# Side-chain replacements in a minibinder against a TetR/AcrR family ligand-binding domain

The starting design was a 69-residue minibinder, with two helices joined by a loop, set against the C-terminal ligand-binding domain of a TetR/AcrR family transcriptional regulator from an unclassified Streptomyces.

Target sequence: MLRAGARRQREIGPDTLHGLLAEARDVDPSFIGIMRGVLRTLVERAAERGEIPTAERPRRVLTLPADLLRHEILLSREQVTDETLTEIVDDVFLPLVGTPEARTSGGDGAGL

Starting binder sequence: SKIFEKFYLRYLEINLSHYLMMKILYKLELFSPEDRKEQEKEITKQFKELFKKLKEEAKKAKAAAAAAQ

Predicted structure:
Amino acid sequence: MLRAGARRQREIGPDTLHGLLAEARDVDPSFIGIMRGVLRTLVERAAERGEIPTAERPRRVLTLPADLLRHEILLSREQVTDETLTEIVDDVFLPLVGTPEARTSGGDGAGL
Amino acid sequence: SKIFEKFYLRYLEINLSHYLMMKILYKLELFSPEDRKEQEKEITKQFKELFKKLKEEAKKAKAAAAAAQ
């Protein structure tokens, strides 16, 4: 019963969070598309240069950096640091786009 | 206050997303400096459009709040 104050010190209020998510969806639907399009272009170029095995990555992989950043902004008590951004890039995104294309069945093991 | 907090969080998201894209750009295109500069310009242009849109929305919200008083 007397715990409401402690909860509010550590979190953005539920009504504020819900309002931010609803307004982002309604007012700027192009933001996610721009993020995905930028990453798609970068991944395609990296694959063309041979830096990663393929440009064919699931849509969720291409939205993941933006999704993780939004999560940190909405739920973090502190400012998002450069270390957090580096973790999203180096520990999540780059390993995922650098994996071999594991979903292709058959044909593996053909002599190259 | 709540209105400004909402726009501040959206501003922060766009700004940090732009920085995040730059980090990825510099990791994925290390071997092509000229291509990097071209992509940096294109990405920055797209984020500037997002900032302009956000600024317009913030002006509308601020004007609406002032008119309500």

All structures and outcomes here are computed predictions, and none was checked by experiment.

The binder's first helix laid Leu16, Leu20, Met21 and Ile24 on a hydrophobic target surface, while its Glu13, Lys23 and Lys27 formed salt bridges with target Arg70, Asp82 and Asp90, respectively. Its second helix covered target Phe31, Ile34, Met35, Val38 and Leu42. Each design was made from the running best and compared with it, and only improvements were carried forward.

## 1. E13K

E13K made predicted binding weaker. Binder residue 13 still packed against target Phe31 and Ile73, but traded its salt bridge with Arg70 for one with Glu23. Placing a positive charge near that arginine may have been the cost.

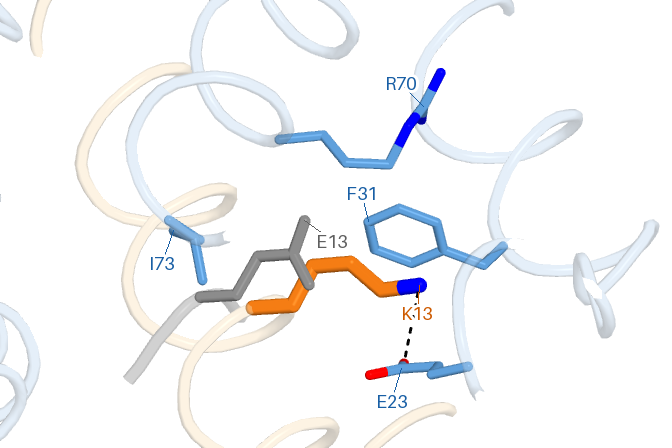
E13K beside target Glu23, Phe31, Arg70 and Ile73, with the old side chain gray, the new one orange and target residues blue. These views use one predicted model apiece and draw its polar contacts as dashes; the discussion ignores those that don't recur across predictions.

## 2. E5I

For E5I, the modelled result was probably no real difference in affinity. Binder Glu5 had no steady target contact, whereas isoleucine reached target Leu20. This peripheral hydrophobic contact apparently added little.

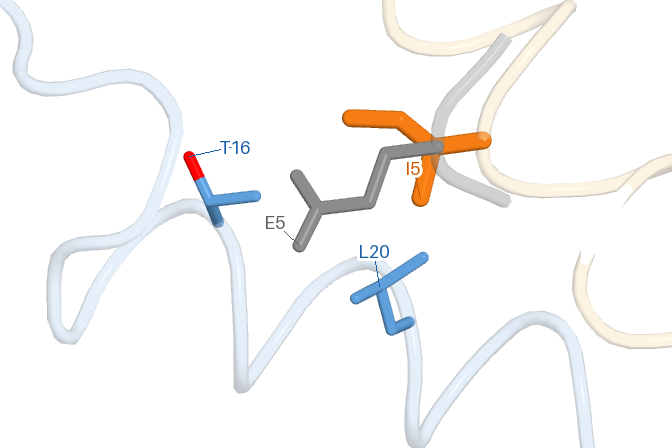
E5I with target Thr16 and Leu20.

## 3. L30K/A64V/A68L

L30K/A64V/A68L was expected to strengthen the complex, and it became the running best. Leu30 in the binder's loop had grazed target Arg49 and Glu51, and lysine grazed only Glu51. Binder positions 64 and 68 made no steady target contact before or after. The contacts did not explain the gain, and no single replacement could be credited.

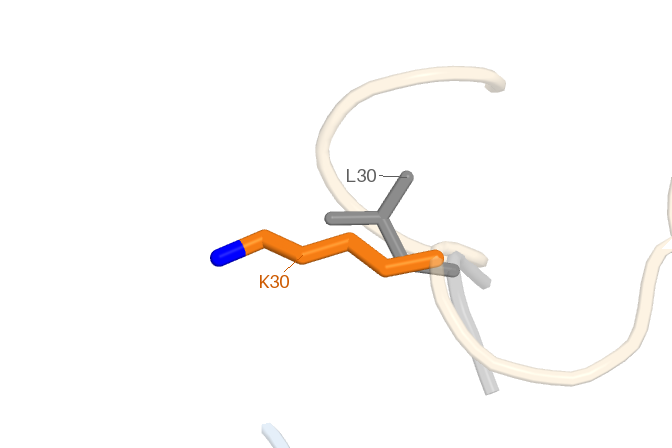
L30K, with no target residue close enough to be drawn.

## 4. M21A

M21A left computed binding about the same. Binder Met21 had packed against target Met35, Val38 and Leu39, and alanine retained only Met35. Binder Leu20 also came to rest on Met35, perhaps compensating for the smaller side chain.

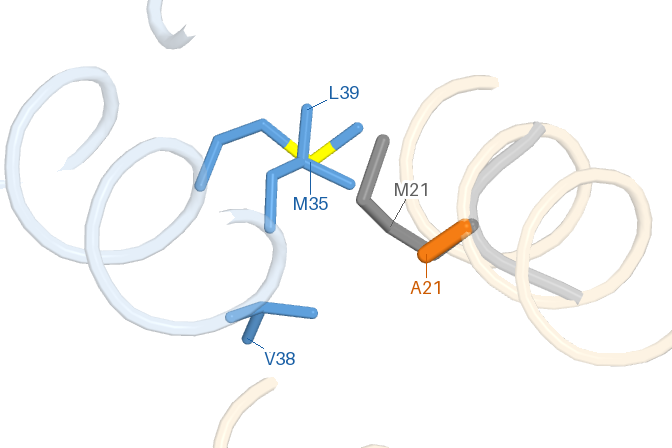
M21A with target Met35, Val38 and Leu39.

## 5. S17G

The prediction for S17G was a probable gain in affinity, so it joined the running best. Binder Ser17 had pressed against target Phe31 and Met35, whereas glycine only brushed these and Leu69. In the binder's second helix, Phe47 gained contact with target Ile34, and Leu50 with target Ser30. Removing a polar hydroxyl from this hydrophobic patch may have let the surfaces settle together, despite glycine's usual cost to a helix.

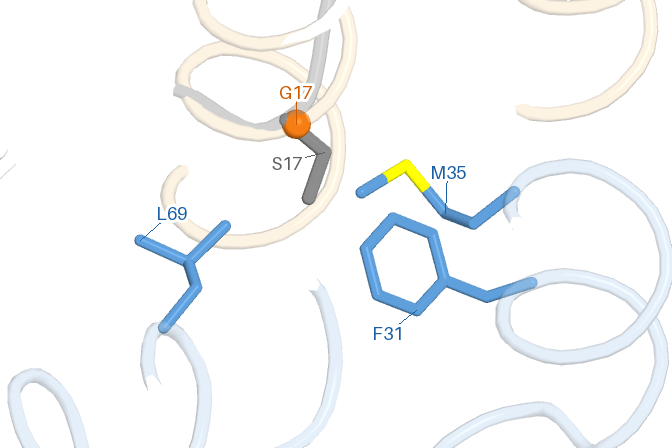
S17G with target Phe31, Met35 and Leu69.

## 6. L12E/K27R/Q39M

L12E/K27R/Q39M was expected to leave the complex about as stable. At binder position 12, glutamate largely gave up leucine's packing on target Ile73. Binder Arg27 preserved the contacts with target Asp90 and Leu94, while Met39 extended glutamine's contact with target Leu42 to Thr41 and Arg45. Losses and gains may have cancelled.

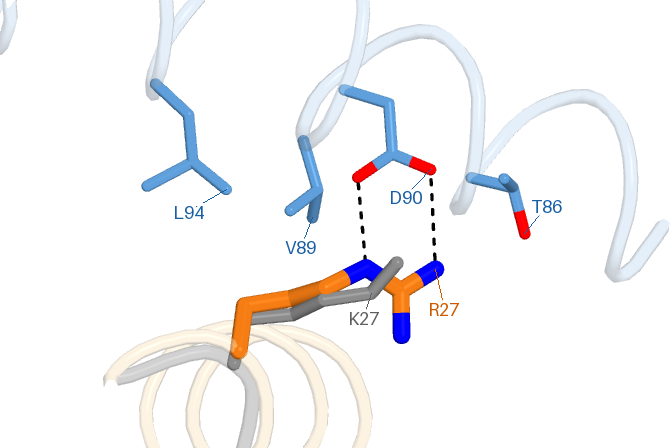
K27R with target Thr86, Val89, Asp90 and Leu94.

## 7. K27R

K27R alone made no appreciable difference to predicted binding. Like the binder's lysine, arginine paired with target Asp90 and lay against Leu94, as suits another long, positively charged side chain.

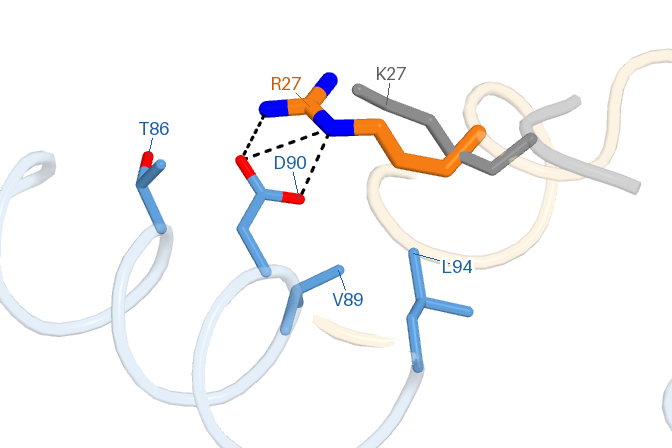
K27R near target Thr86, Val89, Asp90 and Leu94.

## 8. L9Y/K30N/F47E

L9Y/K30N/F47E probably lost affinity, according to the model. Binder position 9 remained marginal, skimming target Ile73. In the running best, binder Lys30 now packed against target Arg49 and Glu51, with a backbone hydrogen bond to the latter; asparagine held none of these contacts. Binder Glu47 lost phenylalanine's packing on target Phe31, Ile34 and Met35, and the binder shifted position. A charge facing that hydrophobic patch was a plausible cause, though it was not tested alone.

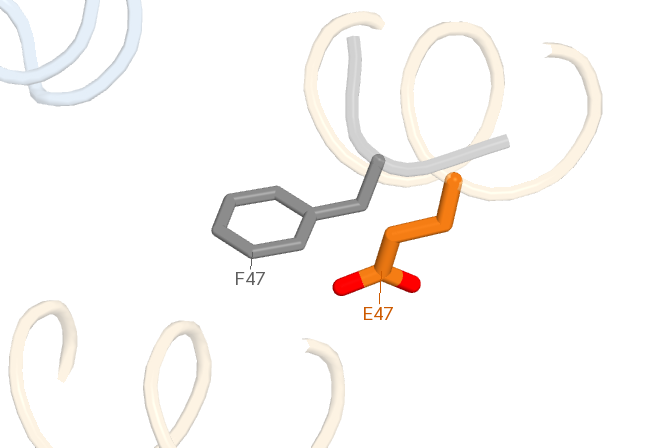
F47E, with the old binder laid onto the new pose and no target residue near enough to be drawn.

## 9. E57L

E57L was expected to leave the strength of the complex essentially unchanged. Binder Glu57 had sat near the like-charged target Asp28, and leucine instead packed against target Glu23. Neither relieving that repulsion nor new contacts from binder Ile3, Glu5 and Phe7 brought a clear benefit.

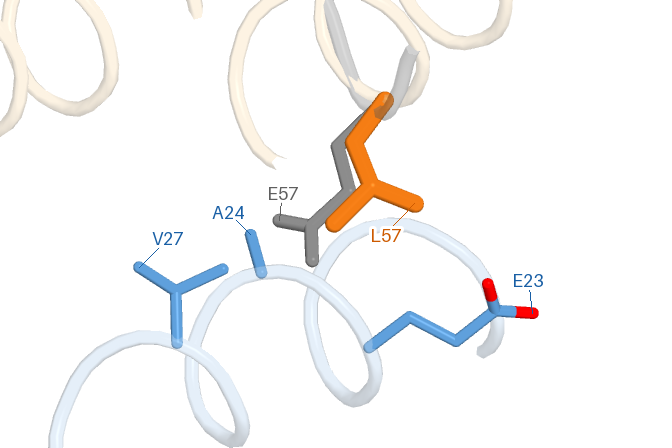
E57L with target Glu23, Ala24 and Val27, the old binder laid onto the new pose.

## 10. K27M

K27M left modelled binding much as it was. Methionine kept the binder's packing on target Leu94 but lost the salt bridge to Asp90, suggesting that this ion pair was dispensable.

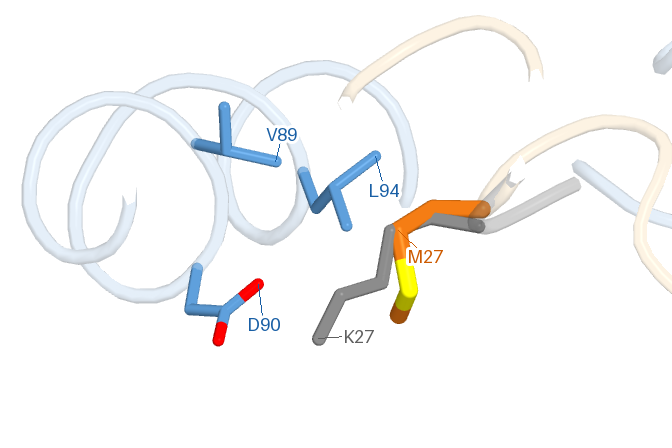
K27M with target Val89, Asp90 and Leu94.

## 11. I24L/E29D/K30M

The computed outcome for I24L/E29D/K30M was a likely loss in affinity. Binder Ile24 had contacted target Leu39, Val89 and Phe93; leucine kept Phe93 but otherwise moved to Leu42 and Leu94, and binder Leu25 lost Leu42. Binder Asp29 gained a salt bridge with target Arg49 but sat near the like-charged Glu51, and the loop's backbone hydrogen bonds to Glu51 disappeared. Binder Met30 only grazed that residue. Altered packing, a loosened loop or both could have been responsible.

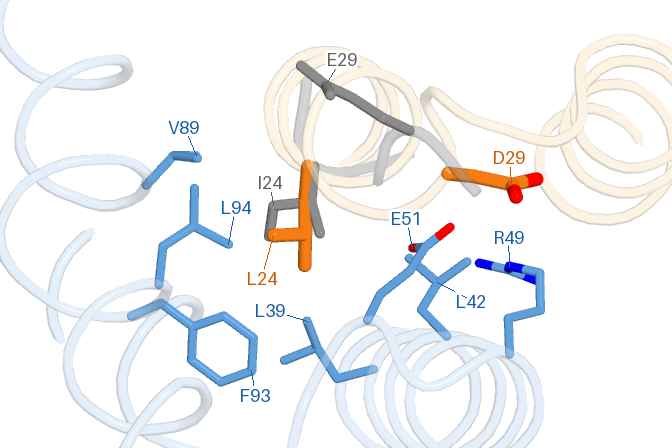
I24L/E29D with target Leu39, Leu42, Arg49, Glu51, Val89, Phe93 and Leu94.

## 12. E13N

E13N was predicted to leave the complex about equally strong. The binder's asparagine retained packing on target Phe31 and Ile73, and exchanged the Arg70 salt bridge for a hydrogen bond to the backbone of Asp26. The earlier lysine penalty therefore may have reflected added positive charge more than the missing bridge.

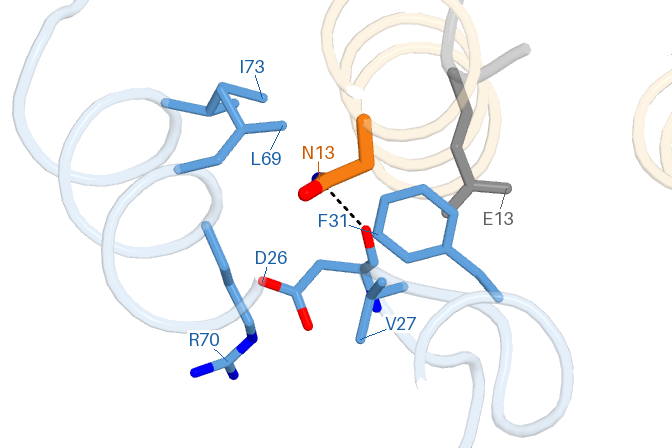
E13N with target Asp26, Phe31, Arg70 and Ile73.

## 13. Y19E

Y19E made little difference to computed binding. Binder Tyr19 had hydrogen-bonded to target Asp82 and rested on Leu85, whereas glutamate only brushed Leu85. The tyrosine's contacts seemingly contributed little.

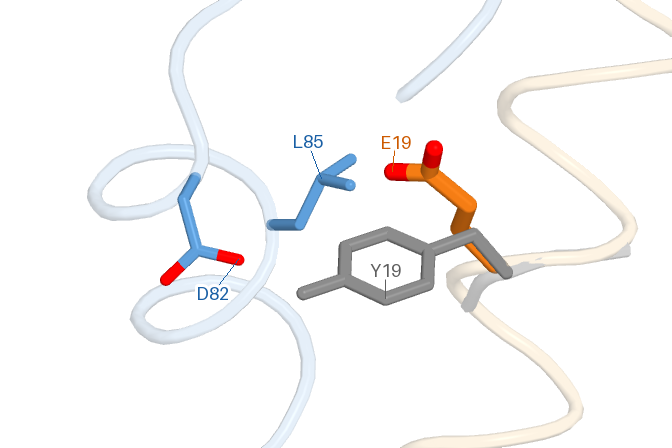
Y19E with target Asp82 and Leu85.

## 14. I14E/K27F/L50E

For I14E/K27F/L50E, the prediction was a probable drop in affinity. Binder Glu14 pressed on target Phe31, which isoleucine had only grazed. Binder Glu50 kept leucine's contact with target Ile34 but lost Ser30 and Phe31. Binder Phe27 retained target Leu94 without the Asp90 bridge, as the tolerated methionine had. This pointed toward the carboxylates beside the hydrophobic patch, although no replacement was isolated.

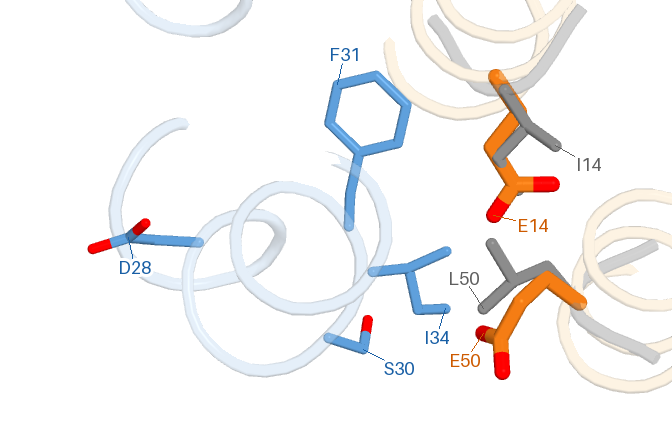
I14E/L50E with target Asp28, Ser30, Phe31 and Ile34.

## 15. L9I/G17T/Q39M

L9I/G17T/Q39M was expected to weaken the complex. Binder Ile9 reached target Leu20, and binder Met39 again spanned target Thr41, Leu42 and Arg45. Binder Thr17 restored a hydroxyl-bearing side chain against target Phe31 and Met35, and binder Phe47 lost target Ile34. This partly reversed the changes seen with S17G, making threonine the likeliest, though unproven, cause.

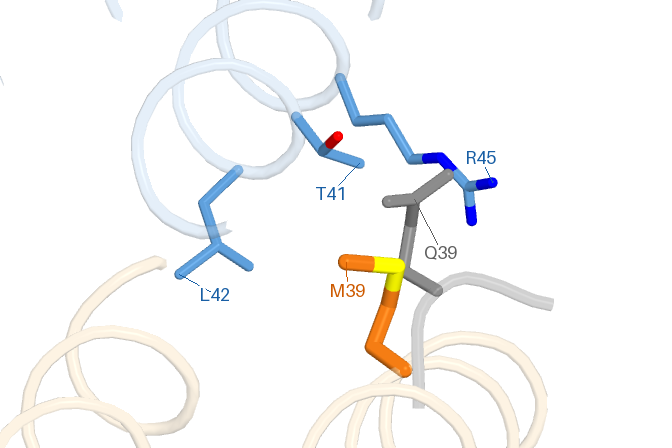
Q39M with target Thr41, Leu42 and Arg45.

## 16. R10Q

R10Q left predicted binding roughly unchanged. Binder Arg10 had only skimmed target Asp28, and glutamine packed against target Val27 instead. Charge apparently mattered little at this edge of the interface.

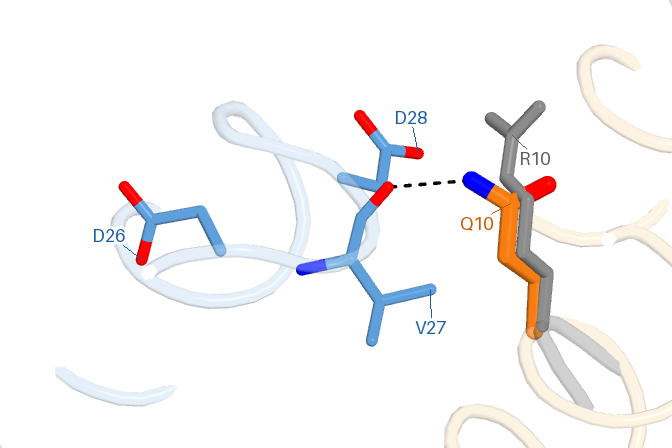
R10Q with target Asp26, Val27 and Asp28.

## 17. M21F

M21F brought a large loss in predicted affinity. Phenylalanine touched the same target residues as the binder's methionine, namely Met35, Val38 and Leu39, but binder Phe47 lost target Ile34 and binder Leu50 lost target Ser30. Since alanine had been tolerated here, the rigid ring was probably too bulky and disturbed the seating of the second helix.

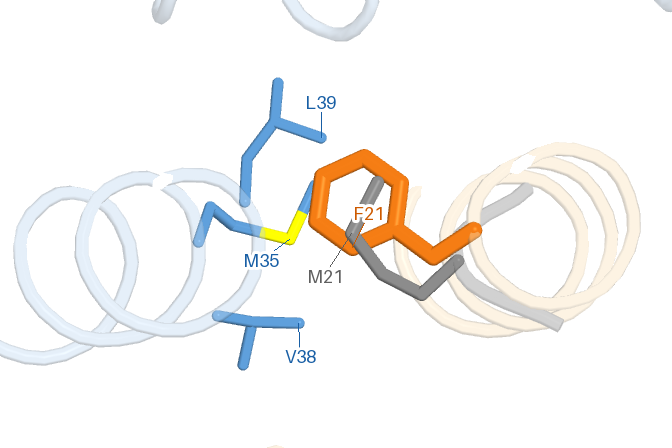
M21F with target Met35, Val38 and Leu39.

## The final design and what the target favors

The best design overall was design 5, carrying S17G/L30K/A64V/A68L. It was predicted to bind better than the starting design, and its interface was modelled with confidence.

Final binder sequence: SKIFEKFYLRYLEINLGHYLMMKILYKLEKFSPEDRKEQEKEITKQFKELFKKLKEEAKKAKAVAAALQ

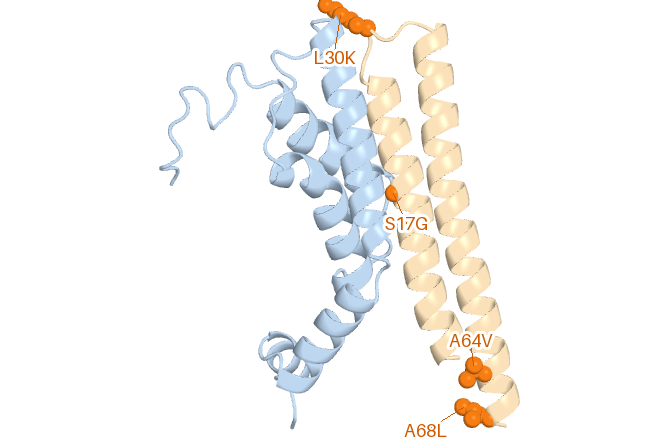
The final complex, with the target pale blue, the binder pale orange and side chains that differ from the start shown as orange spheres.

The predictions favored a close-fitting hydrophobic core. Binder Leu16, Leu20 and Ile24 covered the target surface formed by Leu39, Pro65, Leu69, Ile73, Leu85, Val89 and Phe93, while binder Phe47 and Leu50 covered the patch around target Phe31 and Ile34. Space near target Met35 appeared limited: glycine was preferred to serine at binder position 17, and position 21 accepted methionine or alanine but not phenylalanine.

Around this core, binder Lys23 paired with target Asp82, and the loop carrying Lys30 lay against target Arg49 and Glu51. Position 23 was never varied, however, and position 30 changed only alongside others. Binder position 13 accepted glutamate or asparagine, and position 27 accepted lysine, arginine or methionine against target Leu94. Single replacements at binder positions 5, 10, 19 and 57 made little difference.

The predictions argued most clearly against a bulky ring at binder position 21 and lysine at 13. Less certainly, because these changes came in groups, they disfavored carboxylates at 14, 47 and 50, threonine at 17, and altering Ile24 together with the loop.